# An antibody Fv against a RelE/ParE family toxin

The target is a bacterial type II toxin-antitoxin system toxin of the RelE/ParE family.

Target sequence: MNLRILVSAIEDLDLGRLFYERQGEGLGAYFLNSLFSEIDSLILYAGIHRKVFGYHRLIARRFPYGVYYRVEDDEVVVVWRVLDLRRSPARIRREVEG

Starting design, with each chain numbered sequentially: VH: QVQLQESGPGLVKPSETLSLTCTVSGGSVSSRYLSWGWIRQPPGKGLEWIGSINFFGIPKYNPSLKSRVTISVDTSKNQFSLKMNSMTAADTAVYYCARIRLLVIDGIVDWWGGAADYWGQGTLVTVSS VL: QSALTQPPSVSGAPGQRVAISCTGSSANIGGGLYVHWYQQLPRTAPKLLIYGNNKRPSGVPDRFSGSQSGTSASLVITGLQPEDEADYFCQSYDSSLRATVFGTGTKVTVL

A model of the two together, with the target as the first chain:
Amino acid sequence: MNLRILVSAIEDLDLGRLFYERQGEGLGAYFLNSLFSEIDSLILYAGIHRKVFGYHRLIARRFPYGVYYRVEDDEVVVVWRVLDLRRSPARIRREVEG
Amino acid sequence: QVQLQESGPGLVKPSETLSLTCTVSGGSVSSRYLSWGWIRQPPGKGLEWIGSINFFGIPKYNPSLKSRVTISVDTSKNQFSLKMNSMTAADTAVYYCARIRLLVIDGIVDWWGGAADYWGQGTLVTVSS
Amino acid sequence: QSALTQPPSVSGAPGQRVAISCTGSSANIGGGLYVHWYQQLPRTAPKLLIYGNNKRPSGVPDRFSGSQSGTSASLVITGLQPEDEADYFCQSYDSSLRATVFGTGTKVTVL
């Protein structure tokens, strides 16, 4: 199963990195390493996560973040957004649905 | 235009650490959607991926080598480097550095699909006592 | 034990067509992971020849083409020329190994 990611999700990751780096030196890198590991796992585990707002949601284990993705034709995984779950559900829905 | 050049010792003793540096000119090691990789080729044999480091500074390593490999970036010198511990005769090879370009099409990035579009000339590293 | 297997050699006369196979598995090519191809002239570094299964970088002649079907990929050289004598490697990602993998390599000989 191939894995693709929207540029908007790459930007989400960079914003998360900046947010955590401001809280402590090296926390941005720790955040990225953790989220990259979760995203990498989708090549094996895509489709098992519950859907929220029409997208599968992988809840990261070490950070309050959701990886929102779809499984598209012929088993291609597309990571749509990577969003802070502490935001309101209405805000998250708008960002995921576009 | 982009050029990559390996530097480091050509001879390493068994059990010691190899340290190689790749100097990048005509581009930046910090450029988005690029990764920087190390690939080796034993004399007369095929190519083996050692690892790469992406534009966020996050490395990925060949699992067969992961315990003894470190790849890092020095943005101030526009360089990236390889350290490989516990060298043996089986590690004798030509070591290449490479630029790996991710495929970006219509705002979609292929997470695994990077291709090495620029290579250094390679440097022979011999492991011998 | 290579995840991507290629014939050790192929040969052809000038002007002929040669094809190089790259045989993988469901963990790599068969899982929809892209194939890239490299040309390595004697005593030189590899050079990117084909990326994303079938795309040519600027400067690569159109006599080189790539394709993918099922768990395999193919590089085709039409109008074979003496300067095409080189080693050719396919490359993909393998999800089982969690690694970038190169094919075993094919030597093209121009007769």

All structures and binding effects described here are predicted by computation, and none is measured in a laboratory.

## Heavy CDR3 and light CDR1

Problem: In round 1, what follows from heavy Val109→Pro / light Gly31→Asp?

Solution: Predicted affinity falls sharply, and no reliable pose emerges. In the starting design, heavy Val109 pairs its backbone with target Ile5, and light Gly31 does likewise with target Met1 and Asn2. Proline lacks a backbone NH and probably disrupts this strand-like pairing, though Asp31 may also contribute.

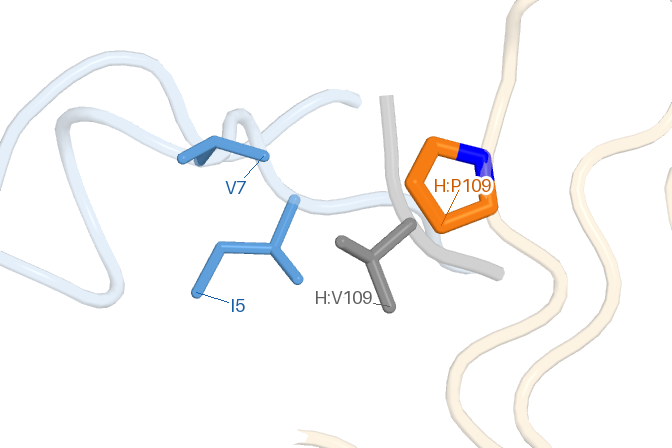
Heavy Val109→Pro is laid onto the earlier pose near target Ile5 and Val7, with the old side chain gray, the new one orange and target residues blue. The close-ups each come from a single predicted structure, whose polar contacts are dashed; some don't hold up in repeat predictions, and the text doesn't count them.

Problem: How does round 2 fare with heavy Ile108→Gln / Val109→Pro / Trp111→Tyr and light Gly31→Ala?

Solution: It ranks far worse, again without a dependable pose. Heavy Ile108 originally rests against target Arg4 and Leu6. Heavy Trp111 covers target Leu3, Ile5, Phe36 and Ile39, and hydrogen-bonds to Asp40 and the Leu3 backbone. Losing hydrophobic surface may compound the trouble with proline.

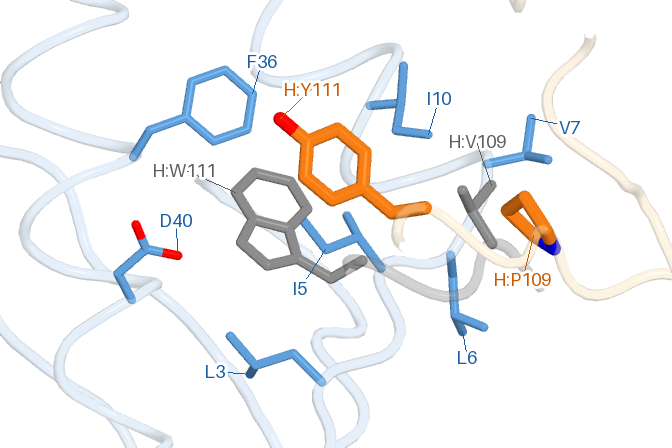
Heavy Trp111→Tyr / Val109→Pro appear with target Leu3, Ile5, Phe36 and Asp40.

## The heavy loops and their light-chain neighbours

Problem: What does heavy Arg32→Glu / Phe55→Asn / Phe56→Leu / Ile58→Leu do in round 3?

Solution: The variant is far inferior by the score and cannot be placed with confidence. Heavy Arg32 normally forms a salt bridge with target Asp14, which glutamate would likely repel. The other edits reshape a hydrophobic patch covering target Ile10, Leu32, Asn33 and Phe36, so the causes cannot be separated.

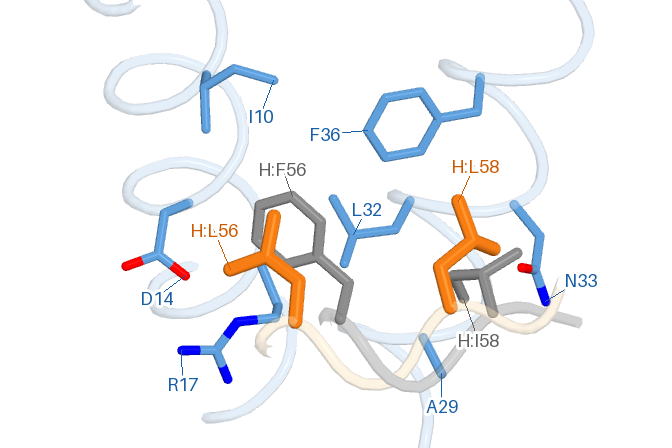
Heavy Phe56→Leu / Ile58→Leu are shown with target Ile10, Leu32, Asn33 and Phe36.

Problem: Round 4 brings heavy Phe55→Ile / Val104→Asp / Gly107→Arg / Trp111→Tyr. What happens?

Solution: It comes out far behind in the prediction, with an uncertain pose. Heavy Gly107 originally makes a backbone hydrogen bond to target Val7, which heavy Val104 grazes. Charges beside that nonpolar residue may be costly, as may smaller side chains at heavy 55 and 111.

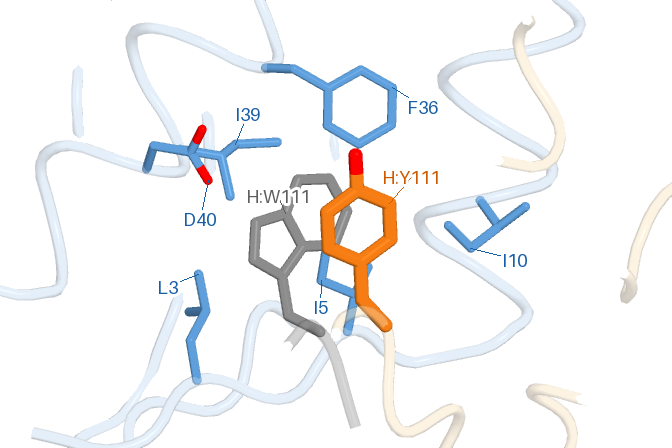
Heavy Trp111→Tyr is drawn among target Leu3, Ile5, Phe36 and Ile39.

Problem: What is the effect of heavy Asp110→Gly / light Tyr34→Lys in round 5?

Solution: The pair is predicted to be strongly deleterious. Heavy Asp110's hydrogen bond to target Asn2 disappears. Light Tyr34's hydrogen bond to target Arg4 gives way to a positive charge nearby, which probably repels it. Heavy Lys60 also loses its salt bridge to target Asp40, and heavy Val109 its packing against target Ile5.

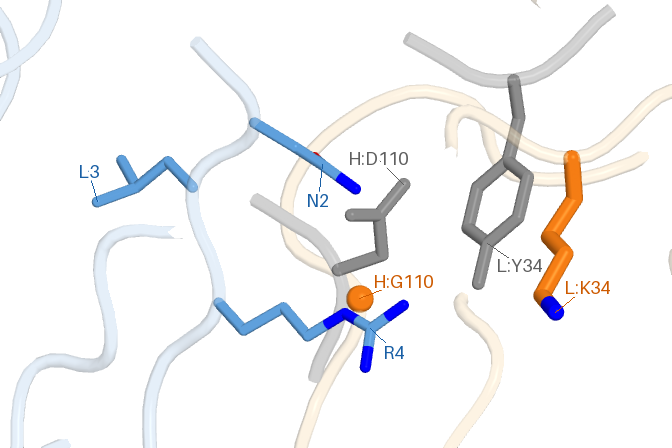
Heavy Asp110→Gly / light Tyr34→Lys appear beside target Asn2, Leu3 and Arg4.

Problem: Where does heavy Ile108→Asp / light Arg98→Met leave round 6?

Solution: Predicted affinity drops steeply, and no trustworthy pose remains. Aspartate might seem a partner for target Arg4, but it cannot reproduce isoleucine's nonpolar contact with that residue and Leu6. Light Arg98 only brushes target Leu44 beforehand, making the heavy edit the likelier cause.

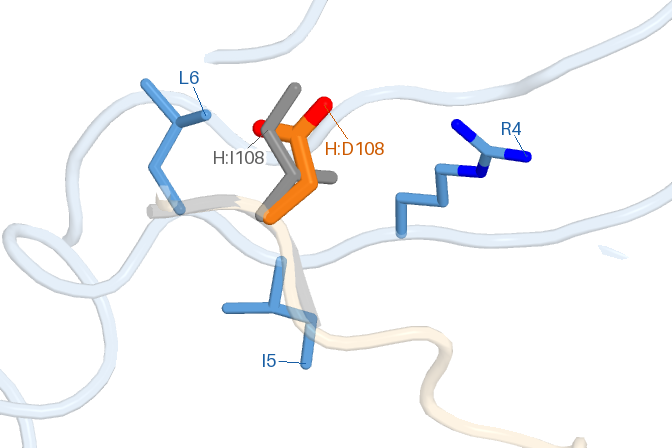
Heavy Ile108→Asp is shown with target Arg4, Ile5 and Leu6.

Problem: What does round 7 yield with heavy Phe56→Asn / Trp111→Tyr?

Solution: It ranks far worse and has no settled pose. Heavy Phe56 originally spans target Ile10, Asp14, Leu32 and Phe36, a largely greasy surface that probably suits asparagine poorly. Tyr111 is never tested alone, so its share is unknown.

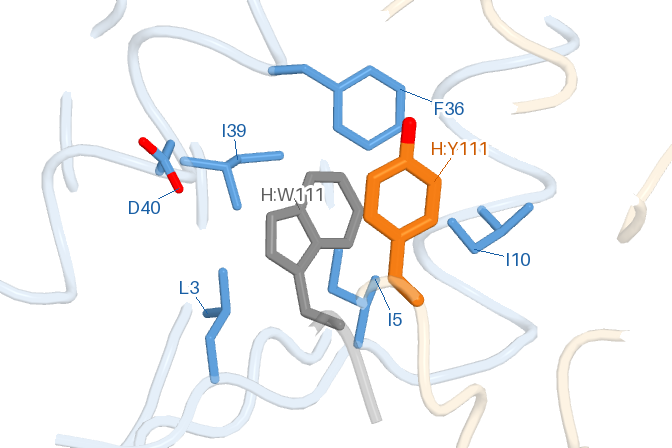
Heavy Trp111→Tyr appears near target Ile5, Ile10, Phe36 and Asp40.

## Around the target's helices and first strand

Problem: How does heavy Lys60→Tyr / Trp111→Leu compare in round 8?

Solution: Predicted affinity rises, and both edits enter the best design so far. Heavy Tyr60 replaces the salt bridge to target Asp40 with a hydrogen bond and packing. Heavy Leu111 retains target Leu3 and Ile5 but gives up Phe36, Ile39 and Asp40. Heavy Phe56 gains contact with target Leu13, and heavy Asp110 with target Arg4. These gains may offset the smaller residue at 111.

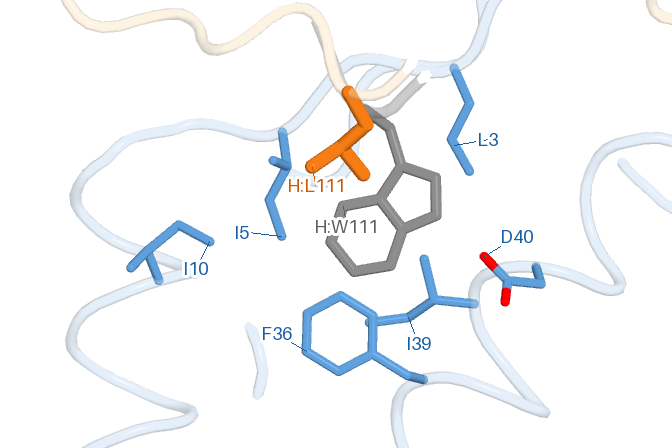
Heavy Trp111→Leu is drawn with target Leu3, Ile5, Phe36 and Asp40.

Problem: In round 9, what comes of heavy Phe55→Val / Ile58→Leu and light Ser95→Lys?

Solution: The set is much inferior by the score. Heavy Val55 loses target Ile10, and heavy Leu58 keeps target Asn33 but loses Leu32 and Phe36. Light Lys95 hardly reaches the target. Light Arg98 gains a salt bridge to target Asp40 as heavy Tyr60 loses its hydrogen bond there. Thinner hydrophobic cover plausibly explains the decline.

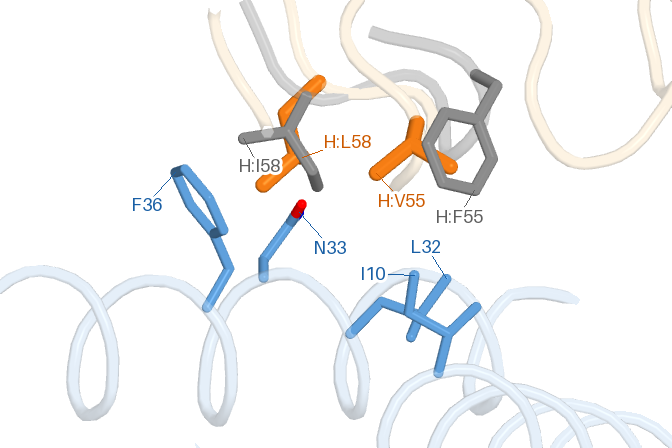
Heavy Ile58→Leu / Phe55→Val appear with target Ile10, Leu32, Asn33 and Phe36.

Problem: What about round 10, with heavy Leu111→Trp / Trp112→Leu and light Gly32→Tyr?

Solution: It comes out ahead in the prediction, and all three edits carry forward. Heavy Trp111 adds target Ile10 and Phe36 to Leu3 and Ile5. Heavy Leu112 keeps target Leu3 and Ile43 but releases Asp40. Where glycine offered little, light Tyr32 lies against target Arg4, Asp73 and Val76, hydrogen-bonding to Asp73 and making backbone hydrogen bonds with Asn2 and Arg4. The broader interface probably helps, though no edit is isolated.

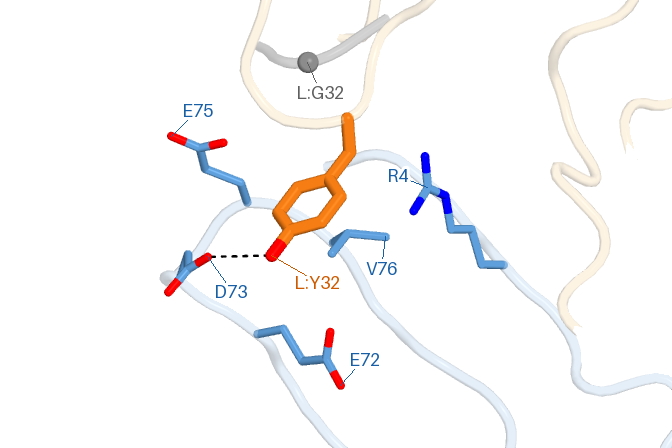
Light Gly32→Tyr is shown beside target Arg4, Asp73 and Val76.

## The CDR1 loops and adjoining positions

Problem: What does heavy Arg32→Phe / Phe55→Leu / Phe56→Tyr / Ile58→Met produce in round 11?

Solution: It ranks far worse than the best design so far, without a credible pose. Heavy Phe32 cannot form the salt bridge to target Asp14, and heavy Tyr56 adds a hydroxyl where phenylalanine meets target Ile10, Leu13, Leu32 and Phe36. Either may hurt, as may the altered shapes at 55 and 58.

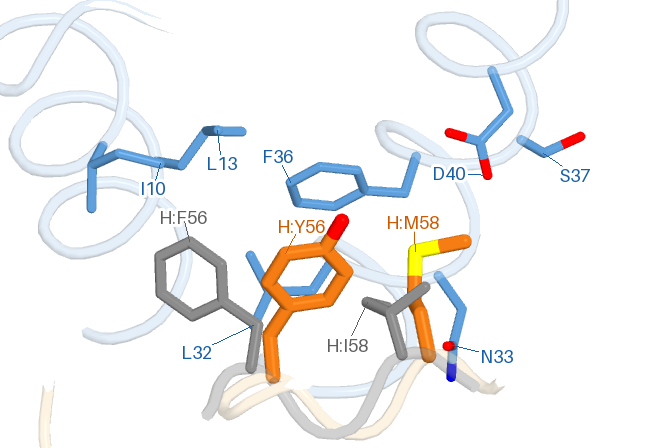
Heavy Phe56→Tyr / Ile58→Met are laid onto the earlier pose near target Ile10, Leu13, Leu32 and Phe36.

Problem: What is the result of heavy Ser31→Ala / Ala116→Leu in round 12?

Solution: The pair is predicted to be about neutral and is not kept. Neither position has lasting contact with the target before or after, which fits that result.

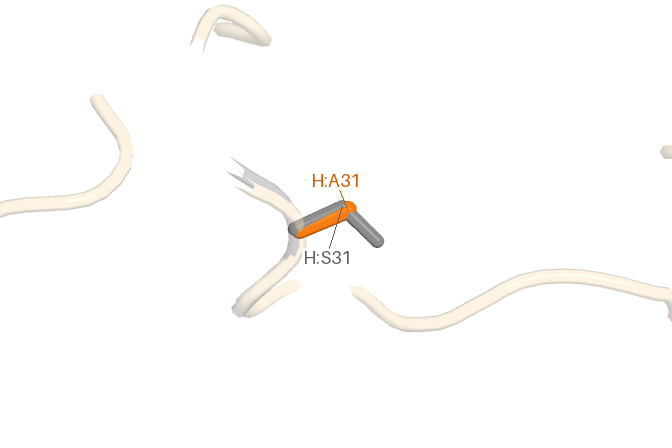
Heavy Ser31→Ala is shown, with no target residue near enough to draw.

Problem: Round 13 makes heavy Arg32→Lys / Ser35→Ala and light Tyr32→Ile / Leu33→Ile. How does it do?

Solution: The set is predicted to be beneficial and becomes the best design so far. Heavy Lys32 preserves the salt bridge to target Asp14, while heavy 35 stays out of contact. Light Ile32 gives up target Asp73 but nestles against Asn2, Arg4 and Val76, keeping the backbone hydrogen bond to Arg4. At target Asn2, light Ile33 loosens and heavy Asp110 loses its hydrogen bond, while light Tyr93 moves in. These mixed changes do not clearly explain the gain.

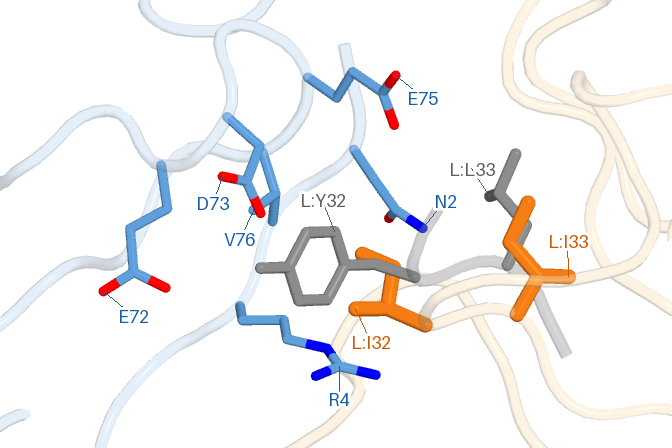
Light Tyr32→Ile / Leu33→Ile appear with target Asn2, Arg4 and Val76.

Problem: What happens with heavy Tyr33→Arg / Gly107→Arg in round 14?

Solution: Predicted affinity falls heavily, and the pose becomes unreliable. Heavy Tyr33 had covered target Val7 and Ile10, with heavy Gly107 bonded to the Val7 backbone. As in round 4, bulky charged residues seem ill suited to this nonpolar spot.

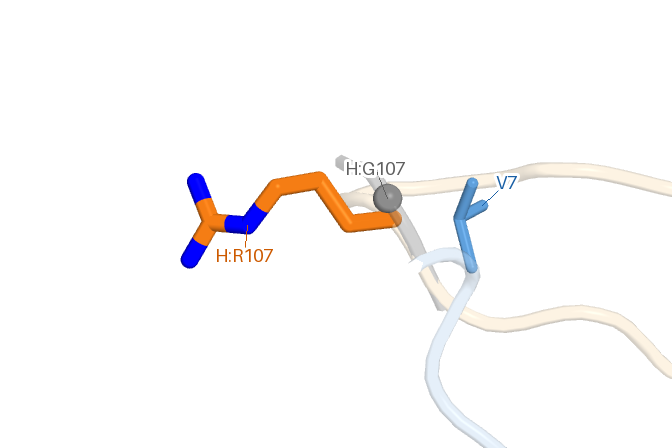
Heavy Gly107→Arg is drawn beside target Val7.

## Heavy CDR2 and CDR3

Problem: How does round 15 turn out with heavy Phe56→Trp / Tyr60→His?

Solution: It comes out far behind in the prediction. Heavy Trp56 touches the same target residues as phenylalanine, but heavy His60 no longer holds target Asp40. Heavy Ile58 also loses target Asn33, and heavy Ile108 loses target Leu6. The missing Asp40 contact is a plausible cause, although the larger ring may disturb the fit.

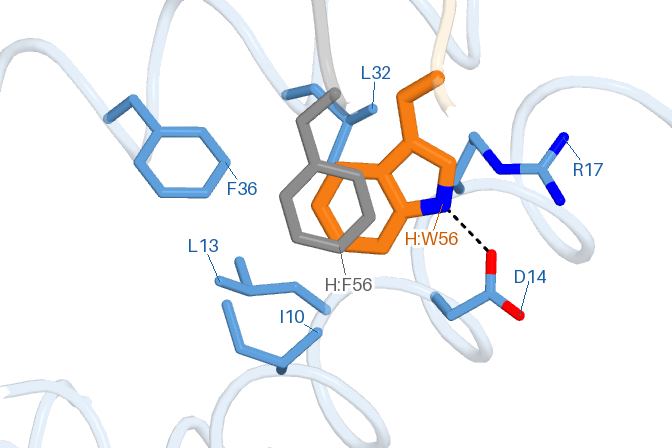
Heavy Phe56→Trp is shown among target Ile10, Leu13, Leu32 and Phe36.

Problem: In round 16, what is the effect of heavy Gly57→Pro / Tyr60→Lys / Ile108→Leu / Leu112→Lys?

Solution: The variant ranks worse. Heavy Leu108 preserves contact with target Arg4 and Leu6, but heavy Pro57 makes no stable contact and heavy Lys60 lets go of target Asp40. Heavy Lys112 forms a salt bridge to Asp40 instead, while both it and heavy Trp111 lose their packing against target Leu3. The new charge pair apparently does not repay these losses.

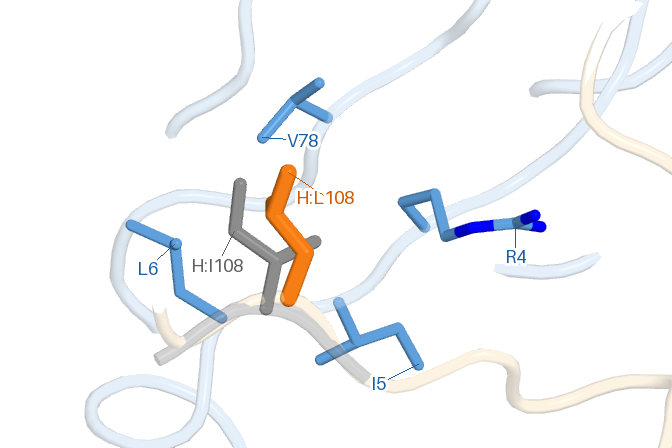
Heavy Ile108→Leu appears with target Arg4, Ile5 and Leu6.

## What the target wants

The best design overall comes from round 13. It ranks far better than the start, and its predicted interface is confident. It carries heavy Arg32→Lys / Ser35→Ala / Lys60→Tyr / Trp112→Leu and light Gly32→Ile / Leu33→Ile.

Final design: VH: QVQLQESGPGLVKPSETLSLTCTVSGGSVSSKYLAWGWIRQPPGKGLEWIGSINFFGIPYYNPSLKSRVTISVDTSKNQFSLKMNSMTAADTAVYYCARIRLLVIDGIVDWLGGAADYWGQGTLVTVSS VL: QSALTQPPSVSGAPGQRVAISCTGSSANIGGIIYVHWYQQLPRTAPKLLIYGNNKRPSGVPDRFSGSQSGTSASLVITGLQPEDEADYFCQSYDSSLRATVFGTGTKVTVL

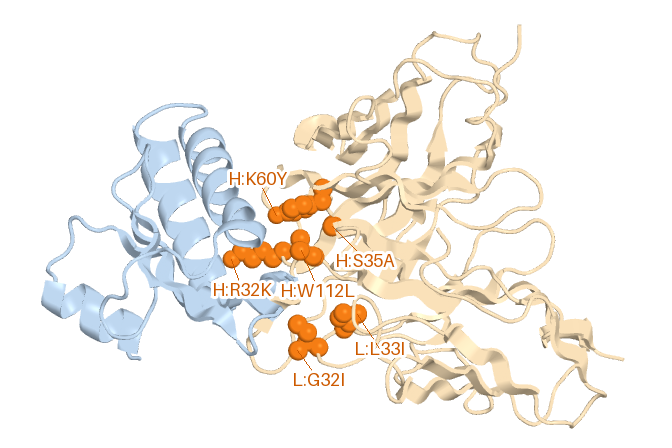
The whole final complex shows the target in pale blue, the binder in pale orange and side chains differing from the start as orange spheres.

Along the target's first strand, the predictions favor backbone pairing from heavy Gly107 and Val109, with hydrophobic side chains at heavy 108, 111 and 112 covering target Leu3 to Leu6. Tryptophan at 111 also reaches target Ile10 and Phe36, though leucine is tolerated. Light 32 appears to suit isoleucine or tyrosine against target Arg4 and Val76.

On the helices, they favor heavy Tyr33, Phe55, Phe56 and Ile58 over the nonpolar surface around target Ile10 and Phe36. Target Asp14 prefers a positive residue at heavy 32, and target Asp40 pairs well with heavy Tyr60.

They disfavor proline at heavy 109, charges at heavy 33, 107 or 108, lysine at light 34, and replacing either heavy CDR2 phenylalanine. Every round combines edits, so these preferences are inferred from groups of changes.